The target is an XdhC Rossmann domain-containing protein from Bacteroidota, possibly a single domain of it. The site is an exposed β-strand and the largely hydrophobic surface beside it, addressed here by a 71-residue minibinder.

Target sequence: MFSLESKNQPGSIMLFREKDSLEKITDAIIASIKNDAFDVLKLGLSRFETYTIKDQHFDAFLEFIPPPIQLIIAGAGNDAQPLAEMANILGWEITVVDGRQTHASQQRFPNVKQVLVAKPEGLLSQVEIDRQTAFVLMTHNYNYDTALLDLLLQTNAPYIGTLGPKKKLIRMLEELNQPEQESKINGPIGLDIGAETAEEIAISIIAEIKATFSGASAGMLKDKKNPIHVYNNKSS

Starting binder: LKAVVTVLIPLERRPGDDPGGPPDWQVIVVPLEEQDEDELERLAEERRRAAARAFTAEEAAEAIAEWRRRR

Here is the predicted structure of the unmutated complex.
């Protein structure tokens, strides 16, 4: 429900929903704010705007808040546990899937949104892929990972990563008769941070996914020309 | 939550406010889809507090001025 009559209270919160009728909004400035907010939602780009009310100007920051990153972990082995735990700390929505009921259990993966026992085809019918959905193929079962990769290549998933050496990815794509798709897949998964343990590998994976969705270079901040102010085209 | 937009409007300072401190912010939340209203209110309050932490009044004014120059 939206109301301007509380507008002078510090920290006031007004909810404004896409489906609210324009006829409930009798002030042209509210309609302008709503239109700009929906443009920001569609573009996914935060911006400042200036609005005029009866010769008074005020500035507003229209901040795009993306959905939480959705992380789909294919593989319920012990090495997936640190990845799920760290992603949970970050507030990501986590699904763990494995074909083996003994491995894919909520007890072994507490605090994830869901745990699925499914074949690759059954996974995709149970998840929704959005602009911040990442798939990590780490079942340690070559046939499972290959079948899932085949299905994922038919989707618009913005991140697909495979655990293992690059030659494993190359072999998978050759068997799928799609070697040209290599550049769409993060394999070997993760940033080169010298990771050796499952926990260090999890850090490298999370950082790569975050950088991908943020459009960031994953480089050292000391090597960047940072803007003096927080505002800019890539809101942090 | 699904994607939302928060509209952060810096409020004018009241007598007695710290003149060097961050502005207070009014927050409007525009969800793309139906979402839990309590979660949206919690998000709005977090974004208000984050804006207050991120900007002094001078920094907010400079960010707005830079945006205007780029138009």
């Amino acid at each position: 429900m939206f109301s301007l009559e509380s507008k002078n209270q510090p920290g006031s919160i007004m909810l404004f929903r896409e489906k609210d009728s324009l006829e409930k909004i009798t002030d042209a400035i509210i309609a302008s704010i709503k239109n700009d907010a929906f443009d920001v939602l569609k573009l996914g780009l935060s911006r400042f705007e200036t609005y005029t009310i009866k010769d008074q100007h005020f500035d507003a920051f229209l901040e795009f808040i993306p959905p939480p990153i959705q992380l789909i972990i294919a593989g319920a082995g012990n090495d997936a546990q640190p990845l799920a735990e760290m992603a949970n700390i970050l507030g990501w929505e986590i699904t763990v899937v494995d074909g083996r009921q003994t491995h894919a259990s909520q007890q072994r993966f507490p605090n994830v949104k869901q745990v699925l026992v499914a074949k690759p085809e059954g996974l995709l019918s149970q998840v929704e892929i959005d602009r911040q959905t990442a798939f990590v193929l780490m079942t340690h079962n070559y046939n499972y990972d290959t079948a899932l990769l085949d299905l994922l290549l038919q989707t618009n998933a913005p991140y697909i990563g495979t655990l293992g050496p690059k030659k494993k990815l190359i072999r998978m794509l050759e068997e799928l008769n799609q070697p040209e798709q290599e550049s769409k897949i993060n394999g070997p998964i993760g940033l080169d941070i010298g990771a050796e343990t499952a926990e260090e590998i999890a850090i490298s994976i999370i950082a790569e996914i975050k950088a991908t969705f943020s459009g960031a270079s994953a480089g050292m901040l000391k090597d960047k020309k940072n803007p003096i102010h927080v505002y800019n085209n890539k809101s942090s | 939550l699904k994607a939302v937009v928060t509209v952060l409007i810096p409020l004018e300072r009241r007598p007695g406010d710290d003149p060097g401190g961050p502005p207070d912010w009014q927050v409007i939340v525009v969800p793309l889809e139906e979402q839990d209203e309590d979660e949206l209110e919690r998000l709005a309050e977090e974004r208000r507090r984050a804006a207050a932490r991120a900007f002094t009044a001078e920094e907010a004014a400079e960010a707005i001025a830079e945006w205007r120059r780029r138009r």

All structures and outcomes here come from computational prediction, with nothing measured. Initially, the binder's first strand pairs with target F61, E63 and I65, while binder V5 and V7 pack against the neighbouring helix and strand.

## Round 1

The edits are V to I at position 4, E to L at 37 and E to I at 62. Binder V4 packs against target I65 and shares a backbone hydrogen bond with it, while neither glutamate has a steady contact. The variant ranks worse than the starting design. No reliable pose emerges, leaving the cause unclear.

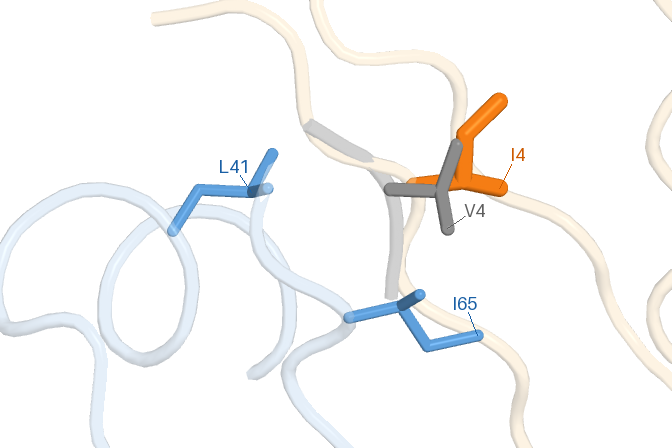
V to I at position 4 beside target L41 and I65, with the old side chain gray, the new one orange and target residues blue. Dashes in these pictures mark polar contacts in a single prediction; the text goes by what most predictions agree on, which may be fewer bonds.

## Round 2

Next come L to R at position 8, A to I at 44 and E to G at 62. Only L8 engages the target, through backbone pairing and packing with F61. Predicted binding is reduced, and the binder cannot be placed confidently. Losing the leucine's packing may contribute, as may putting flexible glycine in a helix.

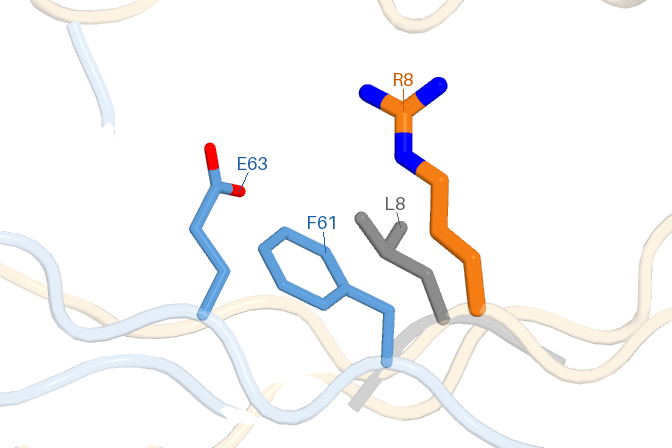
L to R at position 8, overlaid on the earlier pose near target F61 and E63.

## Round 3

This round tries R to L at position 14 and R to D at 70. R14 has no steady partner, and R70 grazes target Y231 and N233. Predicted binding is essentially unchanged. L14 finds no partner and D70 only brushes N233, suggesting that both are peripheral in this pose.

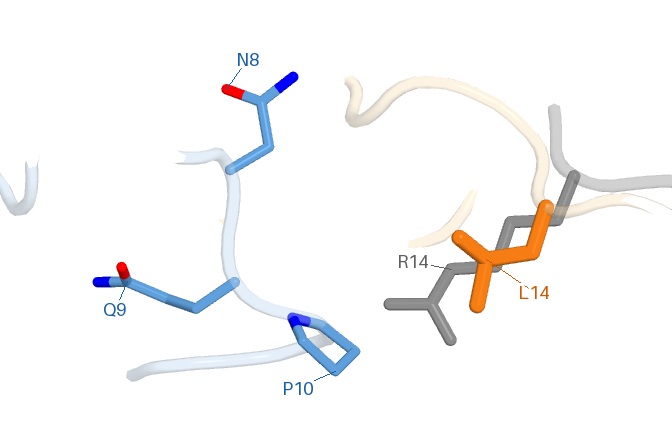
R to L at position 14, with target N8, Q9 and P10.

## Round 4

The edits are L to R at position 11, which has no steady contact, and L to E at 32, a loop residue resting on target L41. Predicted affinity increases, and this becomes the running best.

E32 still packs on L41 and adds a salt bridge to target R131, while R11 makes no steady contact. The pose shifts: binder K2 pairs with target E128 and binder I28 reaches target L15, though V4 loses its packing on I65. Glutamate plausibly suits position 32 because its methylenes cover the leucine while its charge meets the arginine, but neither edit is tested alone.

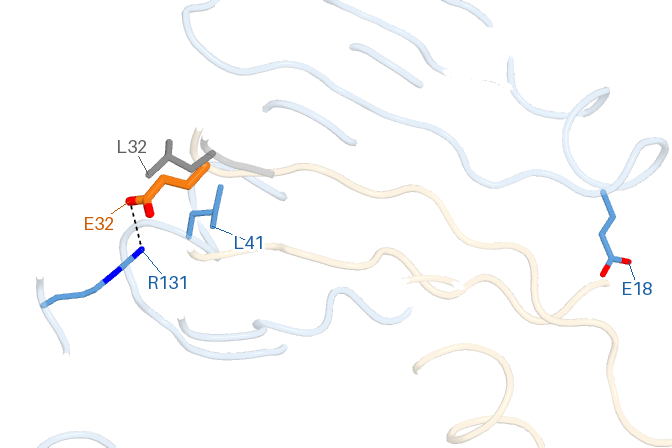
L to E at position 32, with target E18, L41 and R131.

## Round 5

Here the edits are E to R at position 12 and A to P at 57, neither of which starts with a steady target contact. The design ranks about level with the running best. The new side chains also find no partners, and neither is kept.

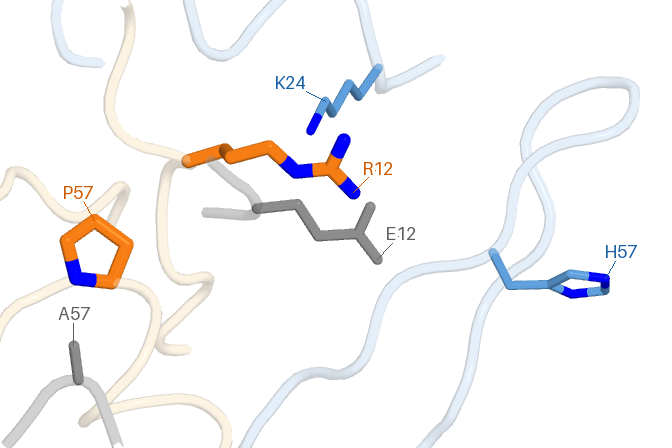
E to R at position 12 and A to P at 57, with target K24 and H57.

## Round 6

The edits are I to K at position 28, L to K at 40 and E to Q at 45. The old residues pack on target L15, M14 and F16, respectively. Predicted affinity decreases sharply, with no dependable pose. Two new charges against a hydrophobic strand are a likely cause, since burying lysine is costly.

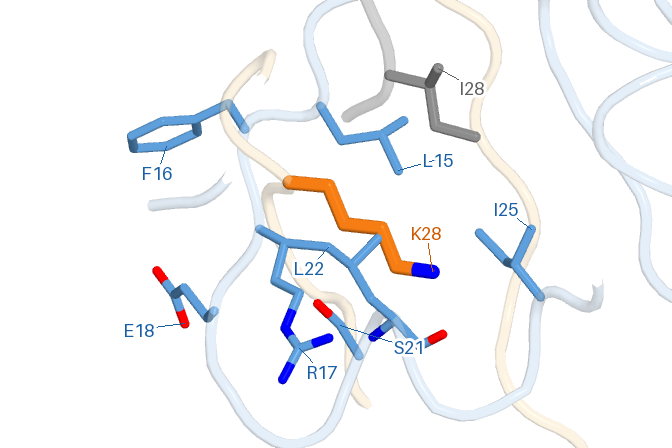
I to K at position 28, overlaid on the earlier pose near target L15, F16 and L22.

## Round 7

This round makes L to D at position 8 and E to A at 37, where the old residues contact target F61 and M14, respectively. It ranks worse than the running best, and its placement is uncertain. Aspartate is a poor strand former and would sit near acidic target E63, though trimming E37 could also matter.

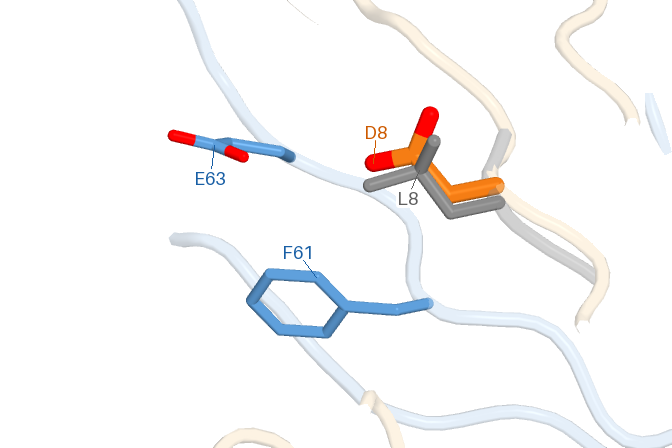
L to D at position 8, with target F61 and E63.

## Round 8

The edits are V to R at position 4, Q to N at 26 and R to Q at 48. V4 pairs with target I65, Q26 skims target S21 and L22, and R48 skims target E18. Predicted binding holds about steady.

R4 keeps the backbone bond and packs on I65, N26 hydrogen-bonds to S21 and packs on L22, and Q48 has no steady contact. Meanwhile binder E32 leaves L41, and binder E33 approaches the like-charged target E128. Gains and losses may cancel.

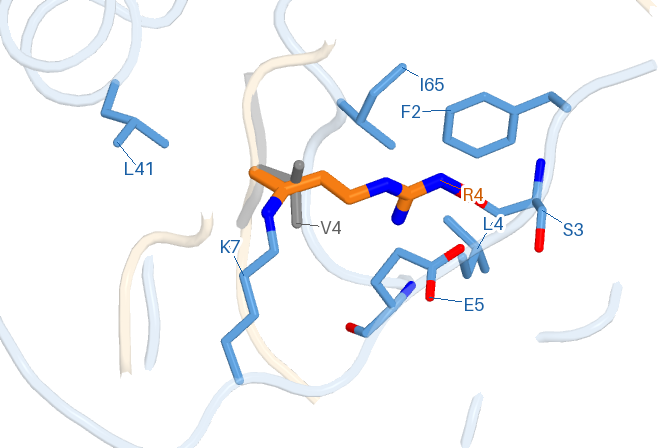
V to R at position 4, with target residues including L41 and I65.

## Round 9

L to R at position 8 returns, with E to T at 37 and I to V at 64. The old residues touch target F61, M14 and D59, respectively. Predicted binding is reduced.

R8 keeps both interactions with F61 and adds a salt bridge to target E63. The pose shifts, with T37 only grazing target L15, and V64 and binder F55 meeting target F48. Binder W67 loses F48, and binder E41 loses target M1. The lost packing may outweigh the new salt bridge.

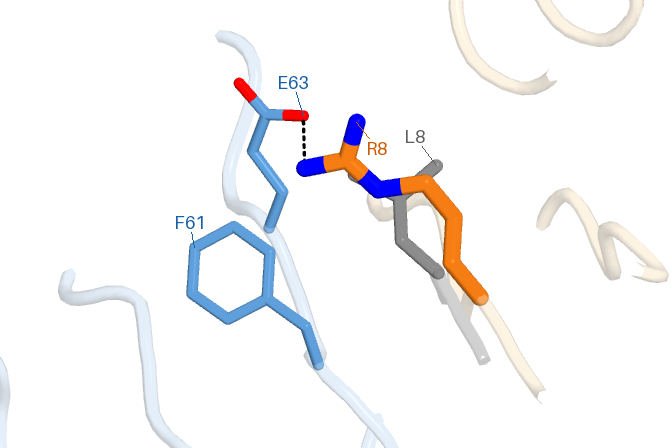
L to R at position 8, with target F61 and E63.

## Round 10

The edits are I to E at position 9, L to Y at 43 and E to D at 45, which pack on target F58, I65 and F16, respectively. The variant ranks far worse and yields no credible pose. A carboxylate against F58 looks unfavourable, but the bulkier tyrosine and shorter aspartate could also disturb packing.

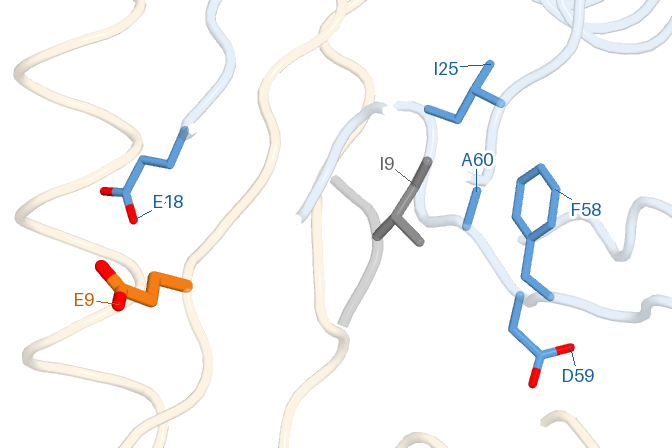
I to E at position 9, overlaid on the earlier pose near target I25, F58 and D59.

## Round 11

The edits are D to E at position 24, which lies near acidic target E18, and I to V at 64, which packs on target D59. Predicted affinity hardly moves. E24 retains the like-charge pairing, and V64 touches both D59 and target F48. Valine seems tolerated, pointing to the other edits in round 9.

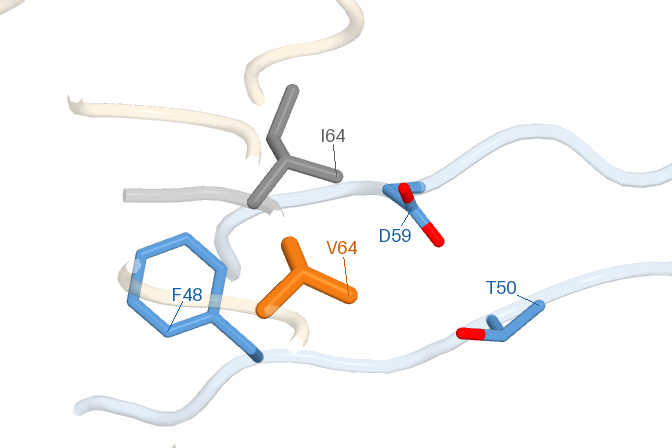
I to V at position 64, with target F48, T50 and D59.

## Round 12

Next are W to F at position 67 and R to N at 70. W67 packs on target F48, E49, T50 and N233 and hydrogen-bonds to N233, which R70 just brushes. Predicted binding is effectively unchanged. F67 keeps F48 and E49, N70 has no steady contact, and binder E41 loses target M1. The smaller ring apparently suffices.

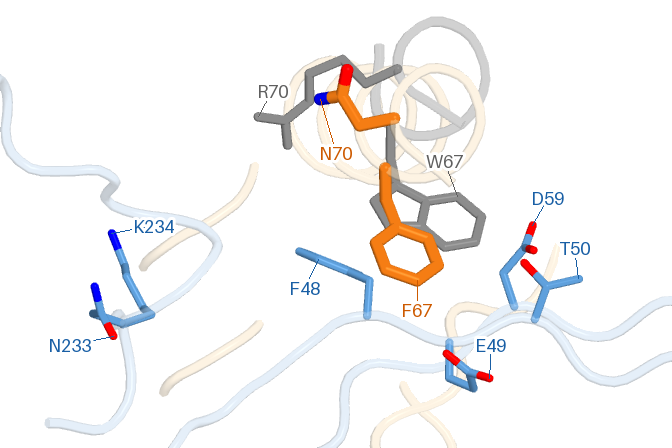
W to F at position 67 and R to N at 70, with target residues including F48, E49 and N233.

## Round 13

The edits are K to D at position 2, V to W at 4 and R to T at 71. K2 forms a salt bridge with target E128, V4 pairs with target I65, and R71 grazes target T50 and S236. Predicted affinity decreases.

W4 keeps the backbone bond and packs on I65, but D2 merely brushes target P67, T71 has no steady contact, and binder E41 loses target M1. Breaking the E128 salt bridge is a plausible, though unisolated, cause.

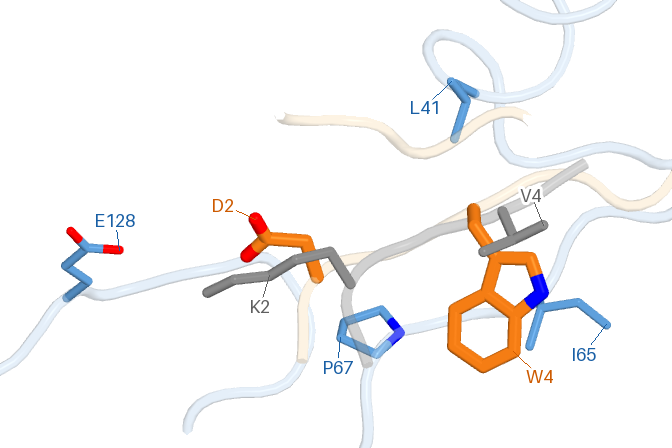
V to W at position 4 and K to D at 2, with target L41, I65, P67 and E128.

## Round 14

This round tries I to L at position 9, which packs on target F58, and V to R at 27, whose backbone bonds to target F16. Predicted binding is greatly reduced, with no trustworthy pose. Both edits remove β-branched residues, which favour strands, so the binder's sheet may suffer.

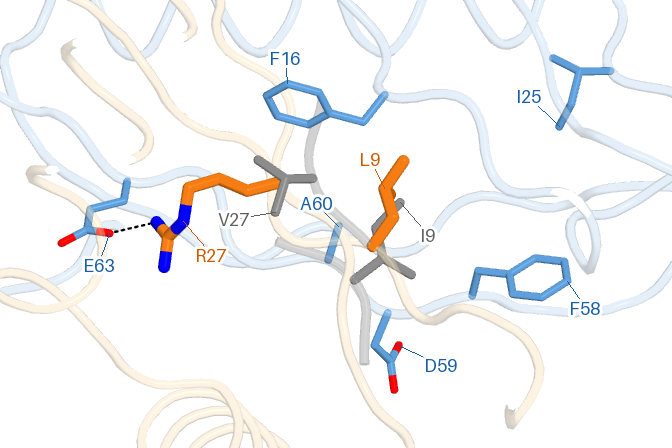
I to L at position 9 and V to R at 27, with target residues including F16 and F58.

## Round 15

The edits are E to R at position 12, R to D at 14 and A to P at 57. R14 lightly touches target D20 and S21, and the others have no steady contact. Predicted affinity increases substantially, making this the running best.

In a shifted pose, P57 packs on target F48, D59, A60 and F61. Binder E58 and A61 also reach F48, and binder P10 meets target F58. Packing is lost between binder V5, L8 and I28 and target L62, F61 and L15, respectively.

Only D14 separates this design from round 5, so it makes the difference in this background. Yet, like R12, it has no steady contact. It may reshape the loop so that proline's ring can settle by the aromatics, but the contacts do not show how.

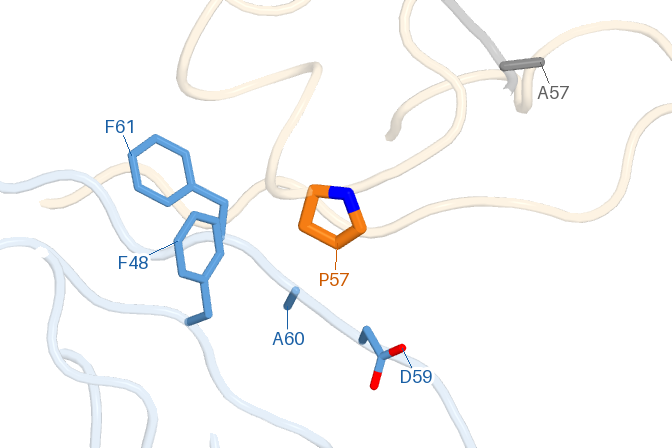
A to P at position 57, with the old binder overlaid on the new pose near target F48, D59, A60 and F61.

## Round 16

The edits are L to V at position 8, now linked to target F61 only by its backbone, and L to F at 40, which has no steady contact. The variant ranks far worse, without a convincing pose. The old contacts do not explain this, though the binder's own packing may be disturbed.

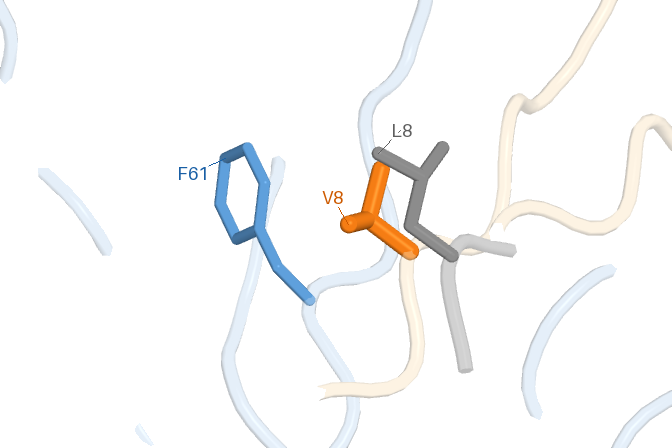
L to V at position 8, beside target F61.

## What the target wants

The best design is round 15's, which carries R11, R12, D14, E32 and P57 and ranks far better than the start, with a confidently predicted interface.

Final binder: LKAVVTVLIPRRRDPGDDPGGPPDWQVIVVPEEEQDEDELERLAEERRRAAARAFTPEEAAEAIAEWRRRR

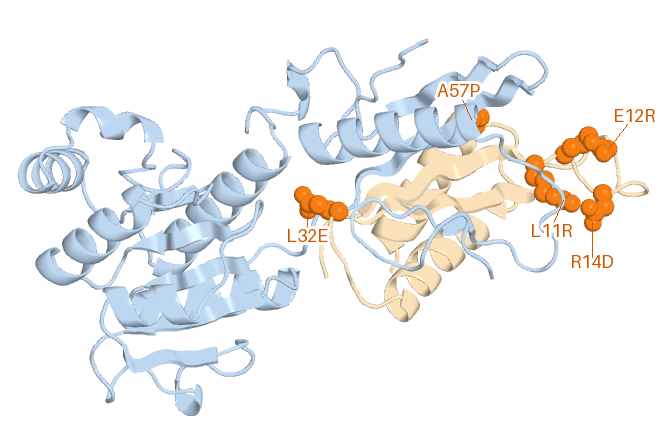
The final complex, with the target pale blue, the binder pale orange and side chains that differ from the start as orange spheres.

The predictions favor backbone pairing from binder positions 4, 6 and 8 to target I65, E63 and F61, and from position 29 to target M14. Strand-forming hydrophobic residues carry the packing: binder V5, V7, I28 and V30 cover target I33, A37, F38, V40 and L41, while I9 meets F58. Compact P57 and A61 fit against target F48 and F61, with the proline's contacts appearing only alongside D14. Charges suit spots with a partner, as with binder E32 at target R131, and binder R47 and R68 at target E63.

Positions 64, 67 and 70 look tolerant, at least in the earlier pose. The predictions argue against charging hydrophobic contacts such as positions 9 and 28, and against replacing L8 or I9 at all. Every such variant ranks worse, although each also carries other edits.